A surface that mixes acids, bases and exposed hydrophobic groups poses a problem of matching, since a side chain that suits one neighbour may be at odds with the next. The site considered here, on a bacterial ferrous iron transporter FeoA-like domain-containing protein, spreads such a mixture over strands, loops and a helix. The binder is a nanobody, numbered sequentially along its chain instead of by an antibody convention. All structures and binding outcomes are computed estimates, and none has been measured.

Target sequence: MPITDLTHMKSGESGIVTDLRGGHGMLRRLDALGIRYGARLTKVSGQFMRGPVIVRVGTMQVAIGFGMARHVFVEIERIRAPGIDK

Starting nanobody: EVQVVESGGGLVQPGGSLRLSCAASGFSSSFIISQMAWYRQAPGNQHERVAIIMKNGITVYRDSVKGRFTISRDNAKNTGYLQMNSLKSEDTAVYYCATLIRPRTGRSRPERYWGQGTQVTVSS

The predicted pose of the binder on its target:
């Protein structure tokens, strides 16, 4: 299954956080948003250029700045609603 | 060259136990295993993920194995384990170890390496 950072996830894809590459401060900020190893998240919308990345974590939608999002690695799940192509 | 080798499969009766091992080698200390996982495939089915363990020890299990299977890893030996208890006939499959290996630093995407598989058969 493919591994990518949040900025390269396609809208509607879900996955499991498999790697976080940042210092203590960044990891604490991500943890406060529910983004931790093993967390399941869904990319809600694509971003323009280097805009914020919107993901759903549990019942909440959160916005993550591009700089932080590129340090969050997710293993993409192939399970998706019928009709989502590519 | 990176090698991943599974062992520990076999034939067991329902309710029995098996312990699978997964040894990874062939990479320098400038690389780490960011994840070890077990997948399984029964005839005619696609691979399904059974359990994951991250480098920090966080685990994720398939619902059907929670409470029965325990994944662990020994980072010093680059080895992972899957303890399988209370085995059922539906657990019969070839079990594959998969590792994600990446450089210790930087943002390079990890590479996935698979073992050859080990057969687990649960039969009365």
């Amino acid at each position: 299954m493919p591994i990518t950072d949040l900025t390269h996830m396609k809208s509607g894809e879900s996955g499991i956080v498999t790697d976080l590459r940042g210092g203590h401060g960044m990891l604490r900020r991500l943890d406060a948003l529910g983004i931790r190893y093993g967390a399941r998240l869904t990319k809600v919308s694509g971003q323009f250029m280097r805009g914020p990345v919107i993901v759903r974590v549990g019942t909440m939608q959160v916005a993550i700045g591009f700089g932080m999002a590129r340090h969050v690695f997710v293993e993409i799940e192939r399970i998706r609603a019928p009709g989502i192509d590519k | 060259e990176v090698q991943v080798v599974e062992s520990g499969g076999g034939l067991v009766q329902p309710g029995g136990s098996l312990r699978l091992s997964c040894a990874a080698s062939g990479f320098s200390s400038s690389f780490i295993i960011s994840q070890m996982a077990w997948y399984r495939q029964a005839p005619g089915n696609q691979h399904e993920r059974v359990a994951i363990i991250m480098k920090n020890g966080i685990t994720v299990y398939r619902d059907s194995v929670k409470g029965r299977f325990t994944i662990s890893r020994d980072n010093a030996k680059n080895t992972g384990y899957l303890q399988m208890n209370s085995l059922k006939s539906e657990d019969t499959a070839v079990y594959y170890c998969a590792t994600l290996i990446r450089p210790r630093t930087g943002r390079s995407r990890p590479e996935r390496y698979w073992g050859q598989g080990t057969q687990v058969t649960v039969s009365s």

Each round mutates the working design, meaning the best variant so far, and is judged against it.

## Round 1: Position 34

Ser34→Gly removes a small CDR1 side chain that only grazes the target's Thr18 and Asp19. If the binder takes on this mutation, its engagement with the target will likely be impaired, so serine stays. The variant cannot be placed reliably on the target. Such light contacts hardly explain the loss, although glycine may loosen the loop.

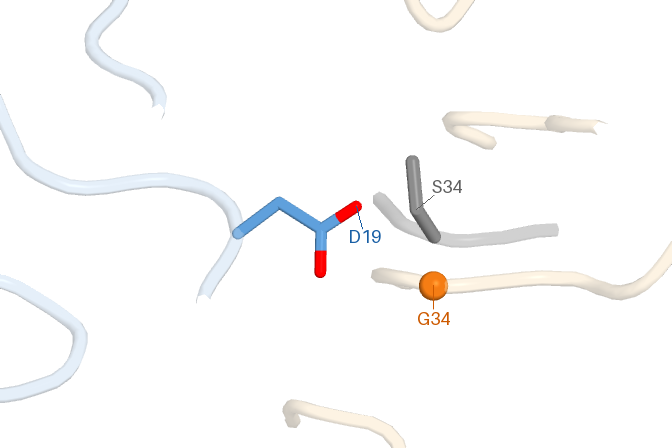
Ser34→Gly beside target Asp19, with the old side chain gray, the new one orange and target residues blue, as in all close-ups. Dashes in these pictures mark polar contacts in a single prediction; the text counts only contacts that most of the models share.

## Round 2: Position 112

Arg112→Phe replaces a CDR3 residue that forms a salt bridge with target Glu75 and a hydrogen bond to the backbone of target Met1. Predicted binding goes down, and the mutation is dropped. No dependable complex emerges, but a phenyl ring can supply neither polar interaction, which probably accounts for the decline.

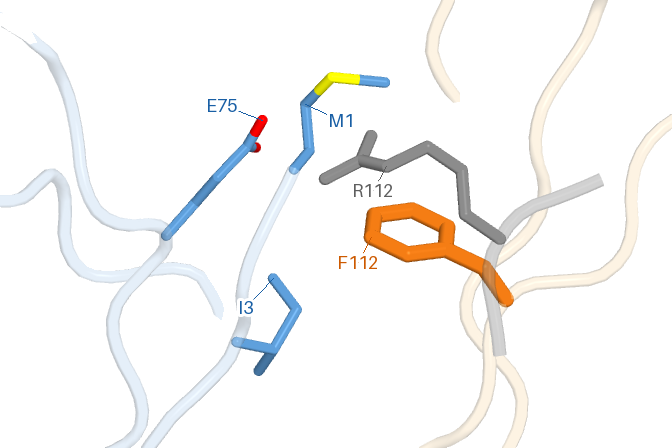
Arg112→Phe with target Met1, Ile3 and Glu75.

## Round 3: Positions 102 and 112

Arg102→Asp/Arg112→Met changes two CDR3 arginines. Arg102 pairs with target Asp19 while lying against the like-charged target Arg21, and Arg112 holds the target's Glu75 and Met1. For this binder, the pair is predicted to hinder binding severely and is discarded. The bound arrangement is uncertain and the blame cannot be divided, though giving up the salt bridges and placing an acid near Asp19 are plausible costs.

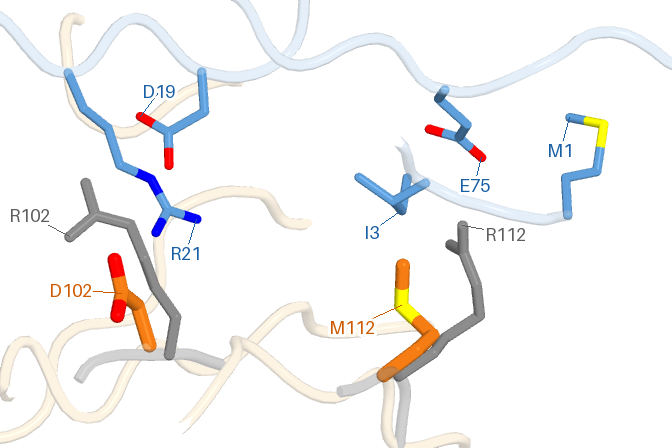
Arg102→Asp/Arg112→Met laid onto the earlier design's pose, with target Met1, Ile3, Asp19, Arg21 and Glu75.

## Round 4: Position 34

Ser34→Tyr puts a large ring where the CDR1 serine skims target Thr18 and Asp19. With this mutation, engagement will likely be greatly impaired, and serine is retained. There is no trustworthy structure to inspect. Since glycine also falls short, the position may need a residue that is compact without being too flexible.

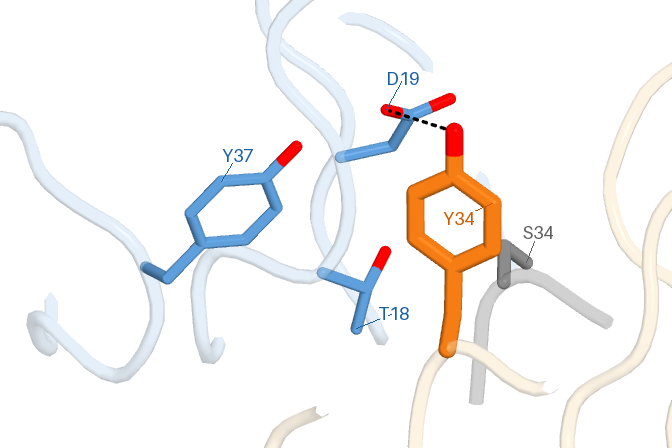
Ser34→Tyr with target Thr18, Asp19 and Tyr37.

## Round 5: Position 35

Gln35→Gly deletes a CDR1 amide that hydrogen-bonds to target Thr18 and Glu75. Computed binding stays about where it was, and the working design is unchanged. Glycine makes no lasting contact, but elsewhere the binder's Arg49 settles against target Glu75, its Arg107 hydrogen-bonds to target His71, and its Pro110 meets target Phe73. These gains may compensate, or the amide's bonds may be worth little more than bonds to water.

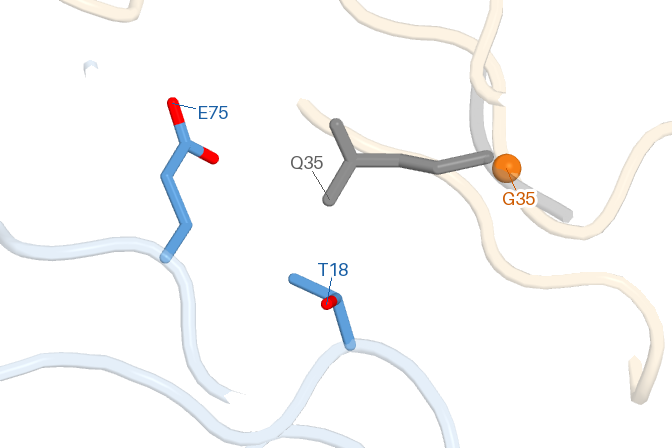
Gln35→Gly with target Thr18 and Glu75.

## Round 6: Positions 55, 107 and 108

Lys55→Asp/Arg107→Tyr/Ser108→Gly spans two loops. In CDR2, Lys55 hydrogen-bonds to target Tyr37. In CDR3, Arg107 rests on target His71 near target Arg70, and Ser108 makes a backbone hydrogen bond to target Arg21. The combination is expected to hinder binding and is set aside. With no secure model of the complex, the cause remains open, added flexibility in CDR3 being one candidate.

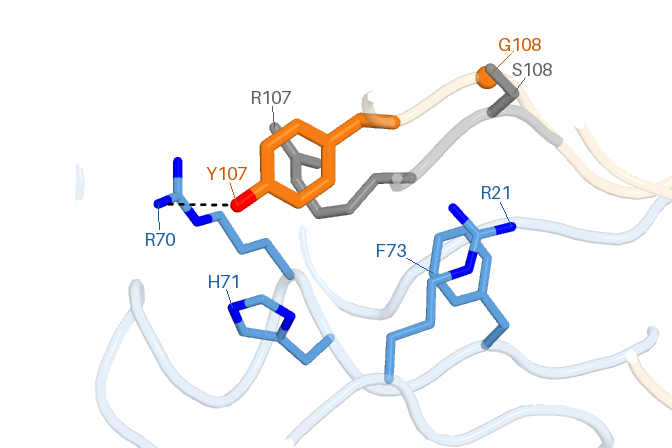
Arg107→Tyr/Ser108→Gly with target Arg21, Arg70, His71 and Phe73.

## Round 7: Position 107

Arg107→Ile alters the CDR3 residue that touches target His71 and holds a positive charge close to target Arg70. If the binder takes on isoleucine, its engagement will likely be enhanced, and this variant becomes the working design. Ile107 nestles against the target's Arg21, Arg70 and His71, while binder Pro110 gains contact with target Phe73. The change probably relieves repulsion and makes use of the hydrocarbon stems of the target's arginines.

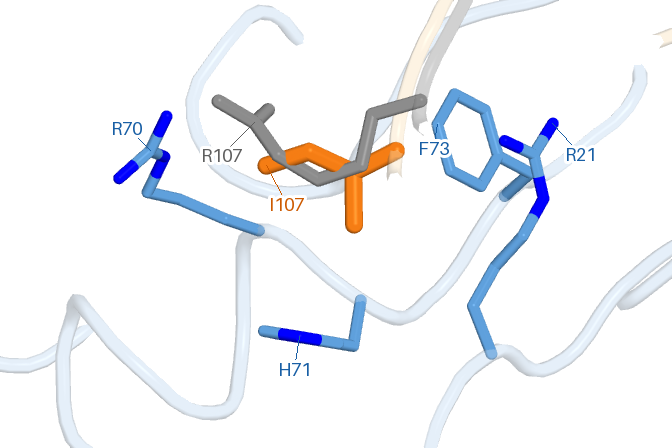
Arg107→Ile with target Arg21, Arg70, His71 and Phe73.

## Round 8: Positions 100 and 102

Leu100→Tyr/Arg102→Trp brings aromatic rings into CDR3, where Leu100 touches target Ile3 and Arg102 pairs with target Asp19 alongside target Arg21. Predicted binding goes down sharply, and neither mutation is kept. The variant finds no convincing placement. A lost salt bridge, crowding by the rings, or both could be responsible.

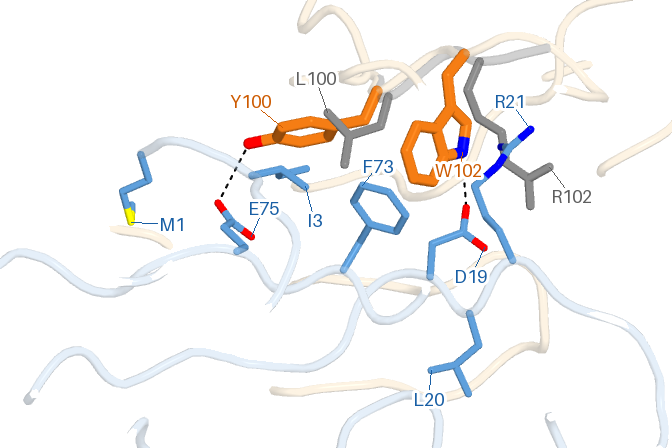
Leu100→Tyr/Arg102→Trp with target residues including Ile3, Asp19, Arg21 and Phe73.

## Round 9: Positions 54, 55 and 108

Met54→Phe/Lys55→Ile/Ser108→Thr modifies CDR2 and CDR3. Met54 lies against target Thr18 and Tyr37, Lys55 now only brushes that tyrosine, and Ser108 has its backbone bond to target Arg21. For this binder, the set is predicted to help binding, and all three are carried forward.

Phe54 extends methionine's contacts to target Gly38, Ile55 leans on Tyr37, and Thr108 keeps the backbone bond. Binder Leu100 reaches target Thr18 and binder Arg109 reaches target Ile3 and Phe73, although binder Ile58 leaves Tyr37. Better nonpolar packing is a reasonable explanation, but this round alone credits no single mutation.

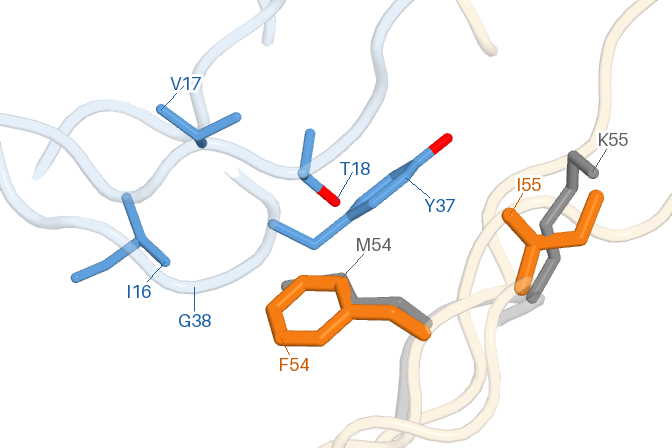
Met54→Phe/Lys55→Ile with target Ile16, Val17, Thr18, Tyr37 and Gly38.

## Round 10: Positions 35 and 112

Gln35→Ala/Arg112→Lys shortens the CDR1 residue bonded to target Thr18 and exchanges the CDR3 cation that engages target Glu75 and the Met1 backbone. With both in place, engagement will likely be enhanced, and they join the working design. Lys112 preserves the salt bridge without the backbone bond, Ala35 scarcely reaches Thr18, and binder Ser34 now sits against target Asp19. The contacts do not readily explain the gain, though smaller side chains may allow closer seating.

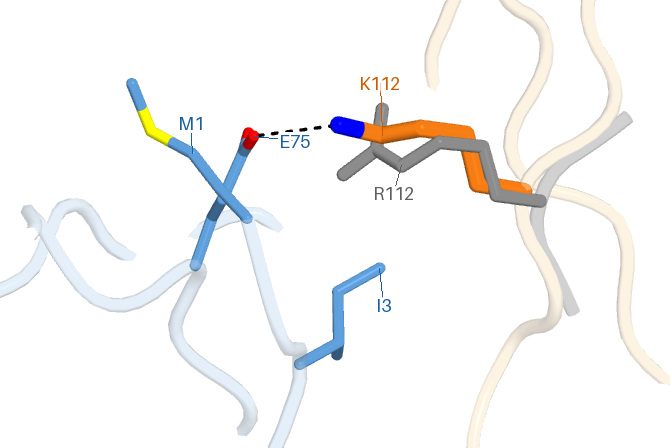
Arg112→Lys with target Met1, Ile3 and Glu75.

## Round 11: Position 107

Ile107→Leu moves the branch point of the CDR3 side chain lying against target Arg21, Arg70 and His71. Modelled binding essentially stays put, so isoleucine remains. Leucine touches the same residues, suggesting that aliphatic character matters more here than exact shape.

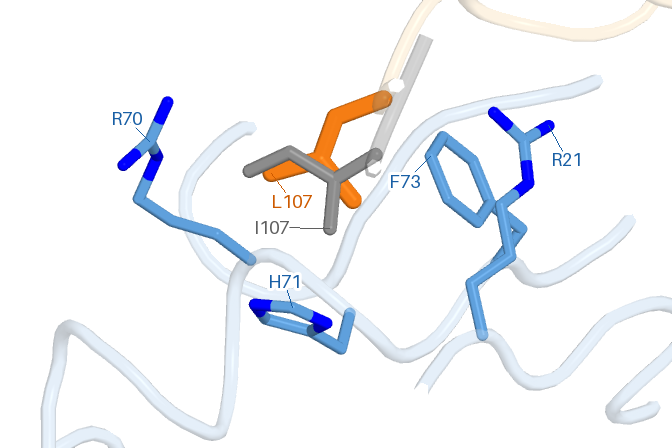
Ile107→Leu with target Arg21, Arg70, His71 and Phe73.

## Round 12: Positions 56, 108 and 112

Asn56→Asp/Thr108→Gly/Lys112→Arg affects, respectively, a CDR2 contact with target Tyr37, a CDR3 backbone bond to target Arg21 and the salt bridge to target Glu75. Together the mutations are predicted to hinder binding greatly, and they are rejected. All those interactions persist, and Arg112 adds packing against the target's Ile3 and Glu75, so the contacts leave the drop unexplained. Partial burial of the new acid or a more mobile CDR3 might contribute.

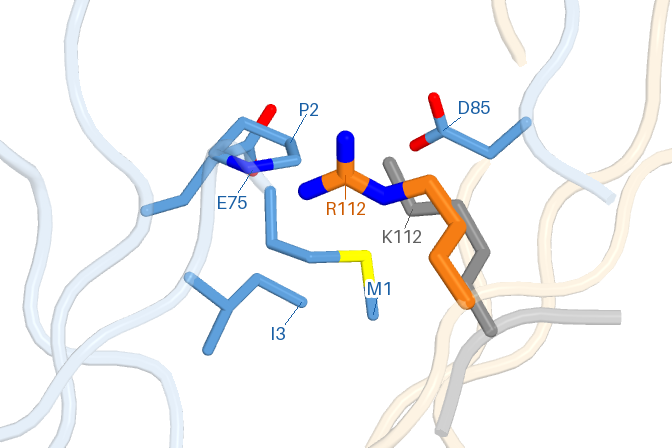
Lys112→Arg with target residues including Met1, Ile3 and Glu75.

## Round 13: Position 108

Thr108→Trp enlarges the CDR3 residue that makes a backbone hydrogen bond to target Arg21. If the binder takes on tryptophan, its engagement will likely be impaired, so threonine stays. The bond survives and Trp108 spreads over the target's Asp19, Leu20, Arg21 and Phe73, but binder Ile107 loses its hold on target Arg21 and Arg70. The ring appears to win its contacts at the expense of more useful ones next door.

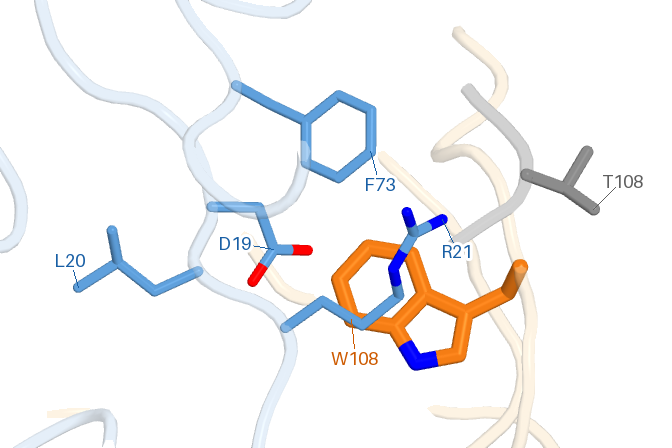
Thr108→Trp with target Asp19, Leu20, Arg21 and Phe73.

## Round 14: Positions 102, 109 and 112

Arg102→Gln/Arg109→Ser/Lys112→Ala neutralizes three CDR3 residues. Arg102 and Lys112 pair with target Asp19 and Glu75, respectively, and Arg109 lies along target Ile3 and Phe73. Predicted binding falls steeply, and the working design stands. No reliable bound structure results. Loss of the salt bridges is a likely cause, though it cannot be separated from the change at 109.

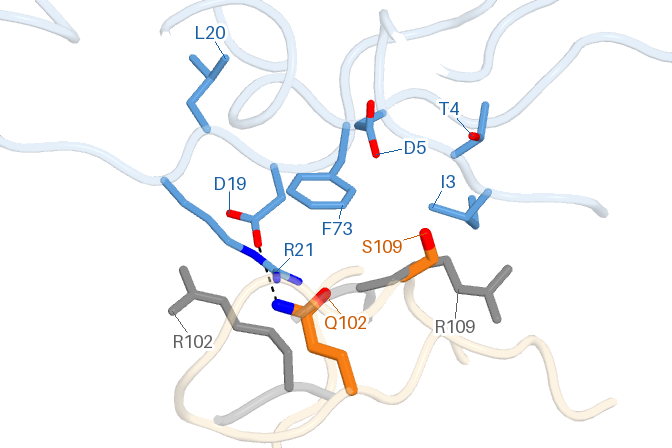
Arg102→Gln/Arg109→Ser with target residues including Ile3, Asp19, Arg21 and Phe73.

## Round 15: Position 54

Phe54→Met restores the starting CDR2 residue in place of a ring that covers target Thr18, Tyr37 and Gly38. For this binder, the reversal is predicted to help binding, and it is adopted. Met54 gives up Gly38, while binder Ile58 regains Tyr37, framework Arg49 forms a salt bridge with target Glu77, and binder Lys112 meets target Ile3. Flexible methionine may leave its neighbours more room. The gain in round 9 therefore probably came from one or both of the other mutations, although the background has since changed.

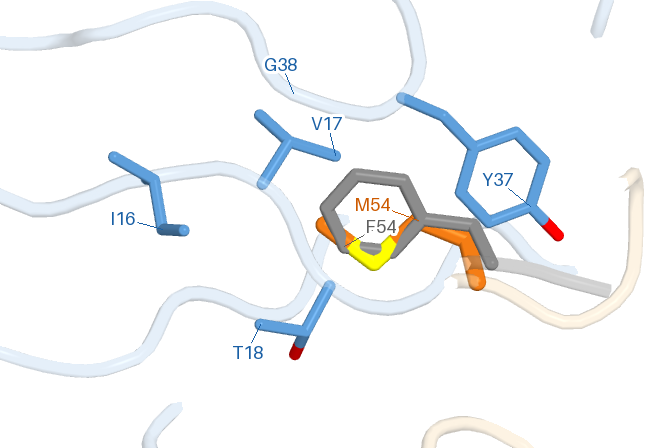
Phe54→Met with target Ile16, Val17, Thr18, Tyr37 and Gly38.

## Round 16: Positions 58 and 112

Ile58→Thr/Lys112→Leu changes a CDR2 contact with target Tyr37 and the CDR3 lysine that engages the target's Glu75, Ile3 and Met1 backbone. Engagement will likely be impaired, and the pair is left behind. Thr58 still touches Tyr37, whereas Leu112 touches only Met1. Among other shifts, binder Arg49 loses target Glu77, and binder Arg109 trades target Ile3 and Phe73 for a hydrogen bond to target Thr4. The missing charge at 112 is the likelier cause, in keeping with round 2, but it is not isolated here.

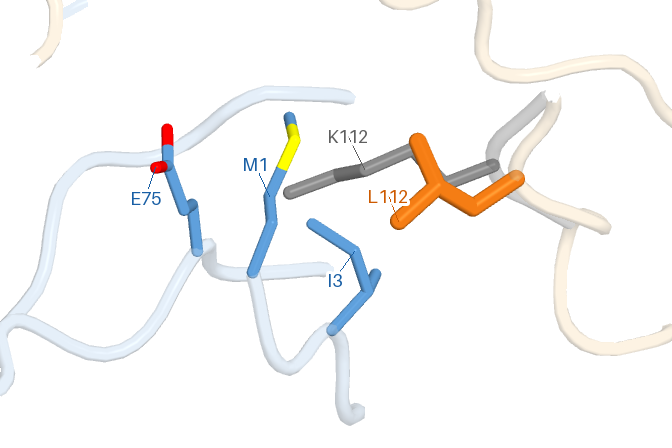
Lys112→Leu with target Met1, Ile3 and Glu75.

## Round 17: Positions 58 and 100

Ile58→Phe/Leu100→Ser enlarges a CDR2 residue resting on target Tyr37 and shrinks a CDR3 residue resting on target Ile3. Computed binding holds roughly steady, and the working design is kept. Phe58 covers the target's Tyr37 and Gly38, while Ser100 almost loses touch with Ile3. Either both positions are tolerant, or a gain at one offsets a loss at the other.

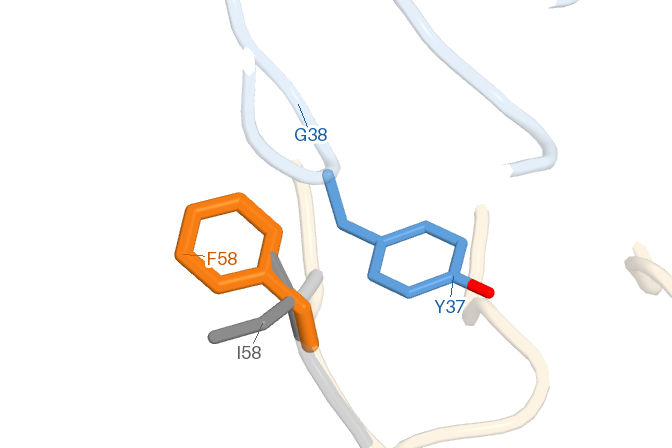
Ile58→Phe with target Tyr37 and Gly38.

## Round 18: Position 102

Arg102→Tyr replaces the CDR3 arginine that pairs with target Asp19 and lies against target Arg21. For this binder, the mutation is expected to hinder binding severely, and arginine stays. Tyrosine touches both target residues but forms no salt bridge. The ion pair thus seems to outweigh any repulsion from Arg21, and packing alone appears unable to replace it.

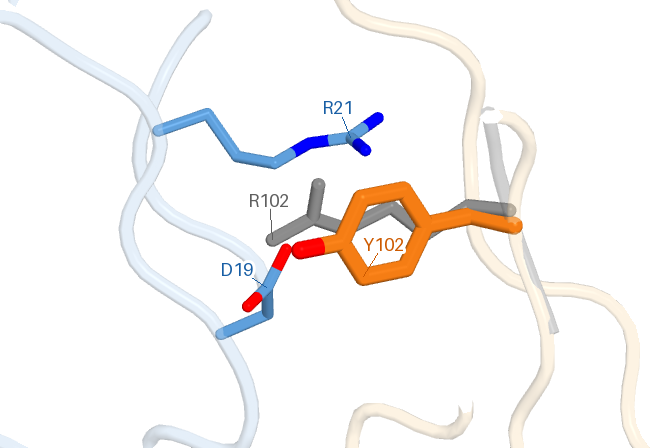
Arg102→Tyr with target Asp19 and Arg21.

## The resulting design

The best design overall is that of round 15, which is predicted to bind far better than the start. It carries Gln35→Ala/Lys55→Ile/Arg107→Ile/Ser108→Thr/Arg112→Lys, and its interface is modelled with confidence.

Final sequence: EVQVVESGGGLVQPGGSLRLSCAASGFSSSFIISAMAWYRQAPGNQHERVAIIMINGITVYRDSVKGRFTISRDNAKNTGYLQMNSLKSEDTAVYYCATLIRPRTGITRPEKYWGQGTQVTVSS

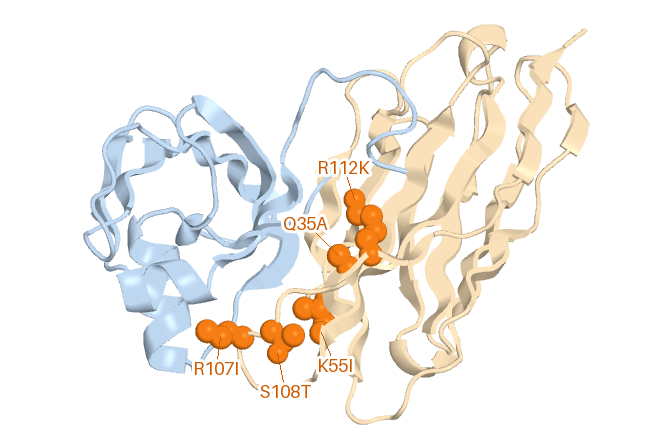
The whole final complex, with the target pale blue, the binder pale orange and the side chains that differ from the start as orange spheres.

## What the target wants

The predictions favor positive charge where the target offers an acid: arginine at binder position 102 for Asp19, and a cation at 112, lysine in the best design, for Glu75. The binder's framework residues Tyr39 and Arg49 also engage Glu75, though neither is varied. Where the target presents Arg21, Arg70 and His71, the preference is for aliphatic isoleucine or leucine at binder position 107. Beside it, a small threonine or serine at 108 makes the backbone bond to Arg21 without displacing its neighbour.

Around target Tyr37, the favored CDR2 is largely nonpolar, with Met54, Ile55 and Ile58 alongside a neutral Asn56, and methionine is preferred to phenylalanine at 54. In CDR1, serine fares best among the residues tried at 34, while position 35 can do without its amide.

The predictions argue against neutralizing or reversing the binder's charges at 102 and 112, placing a cation at 107, using glycine or tyrosine at 34, and putting tryptophan at 108. Acids in CDR2 and glycine at 108 also deserve caution, although they appear only together, in variants with further changes.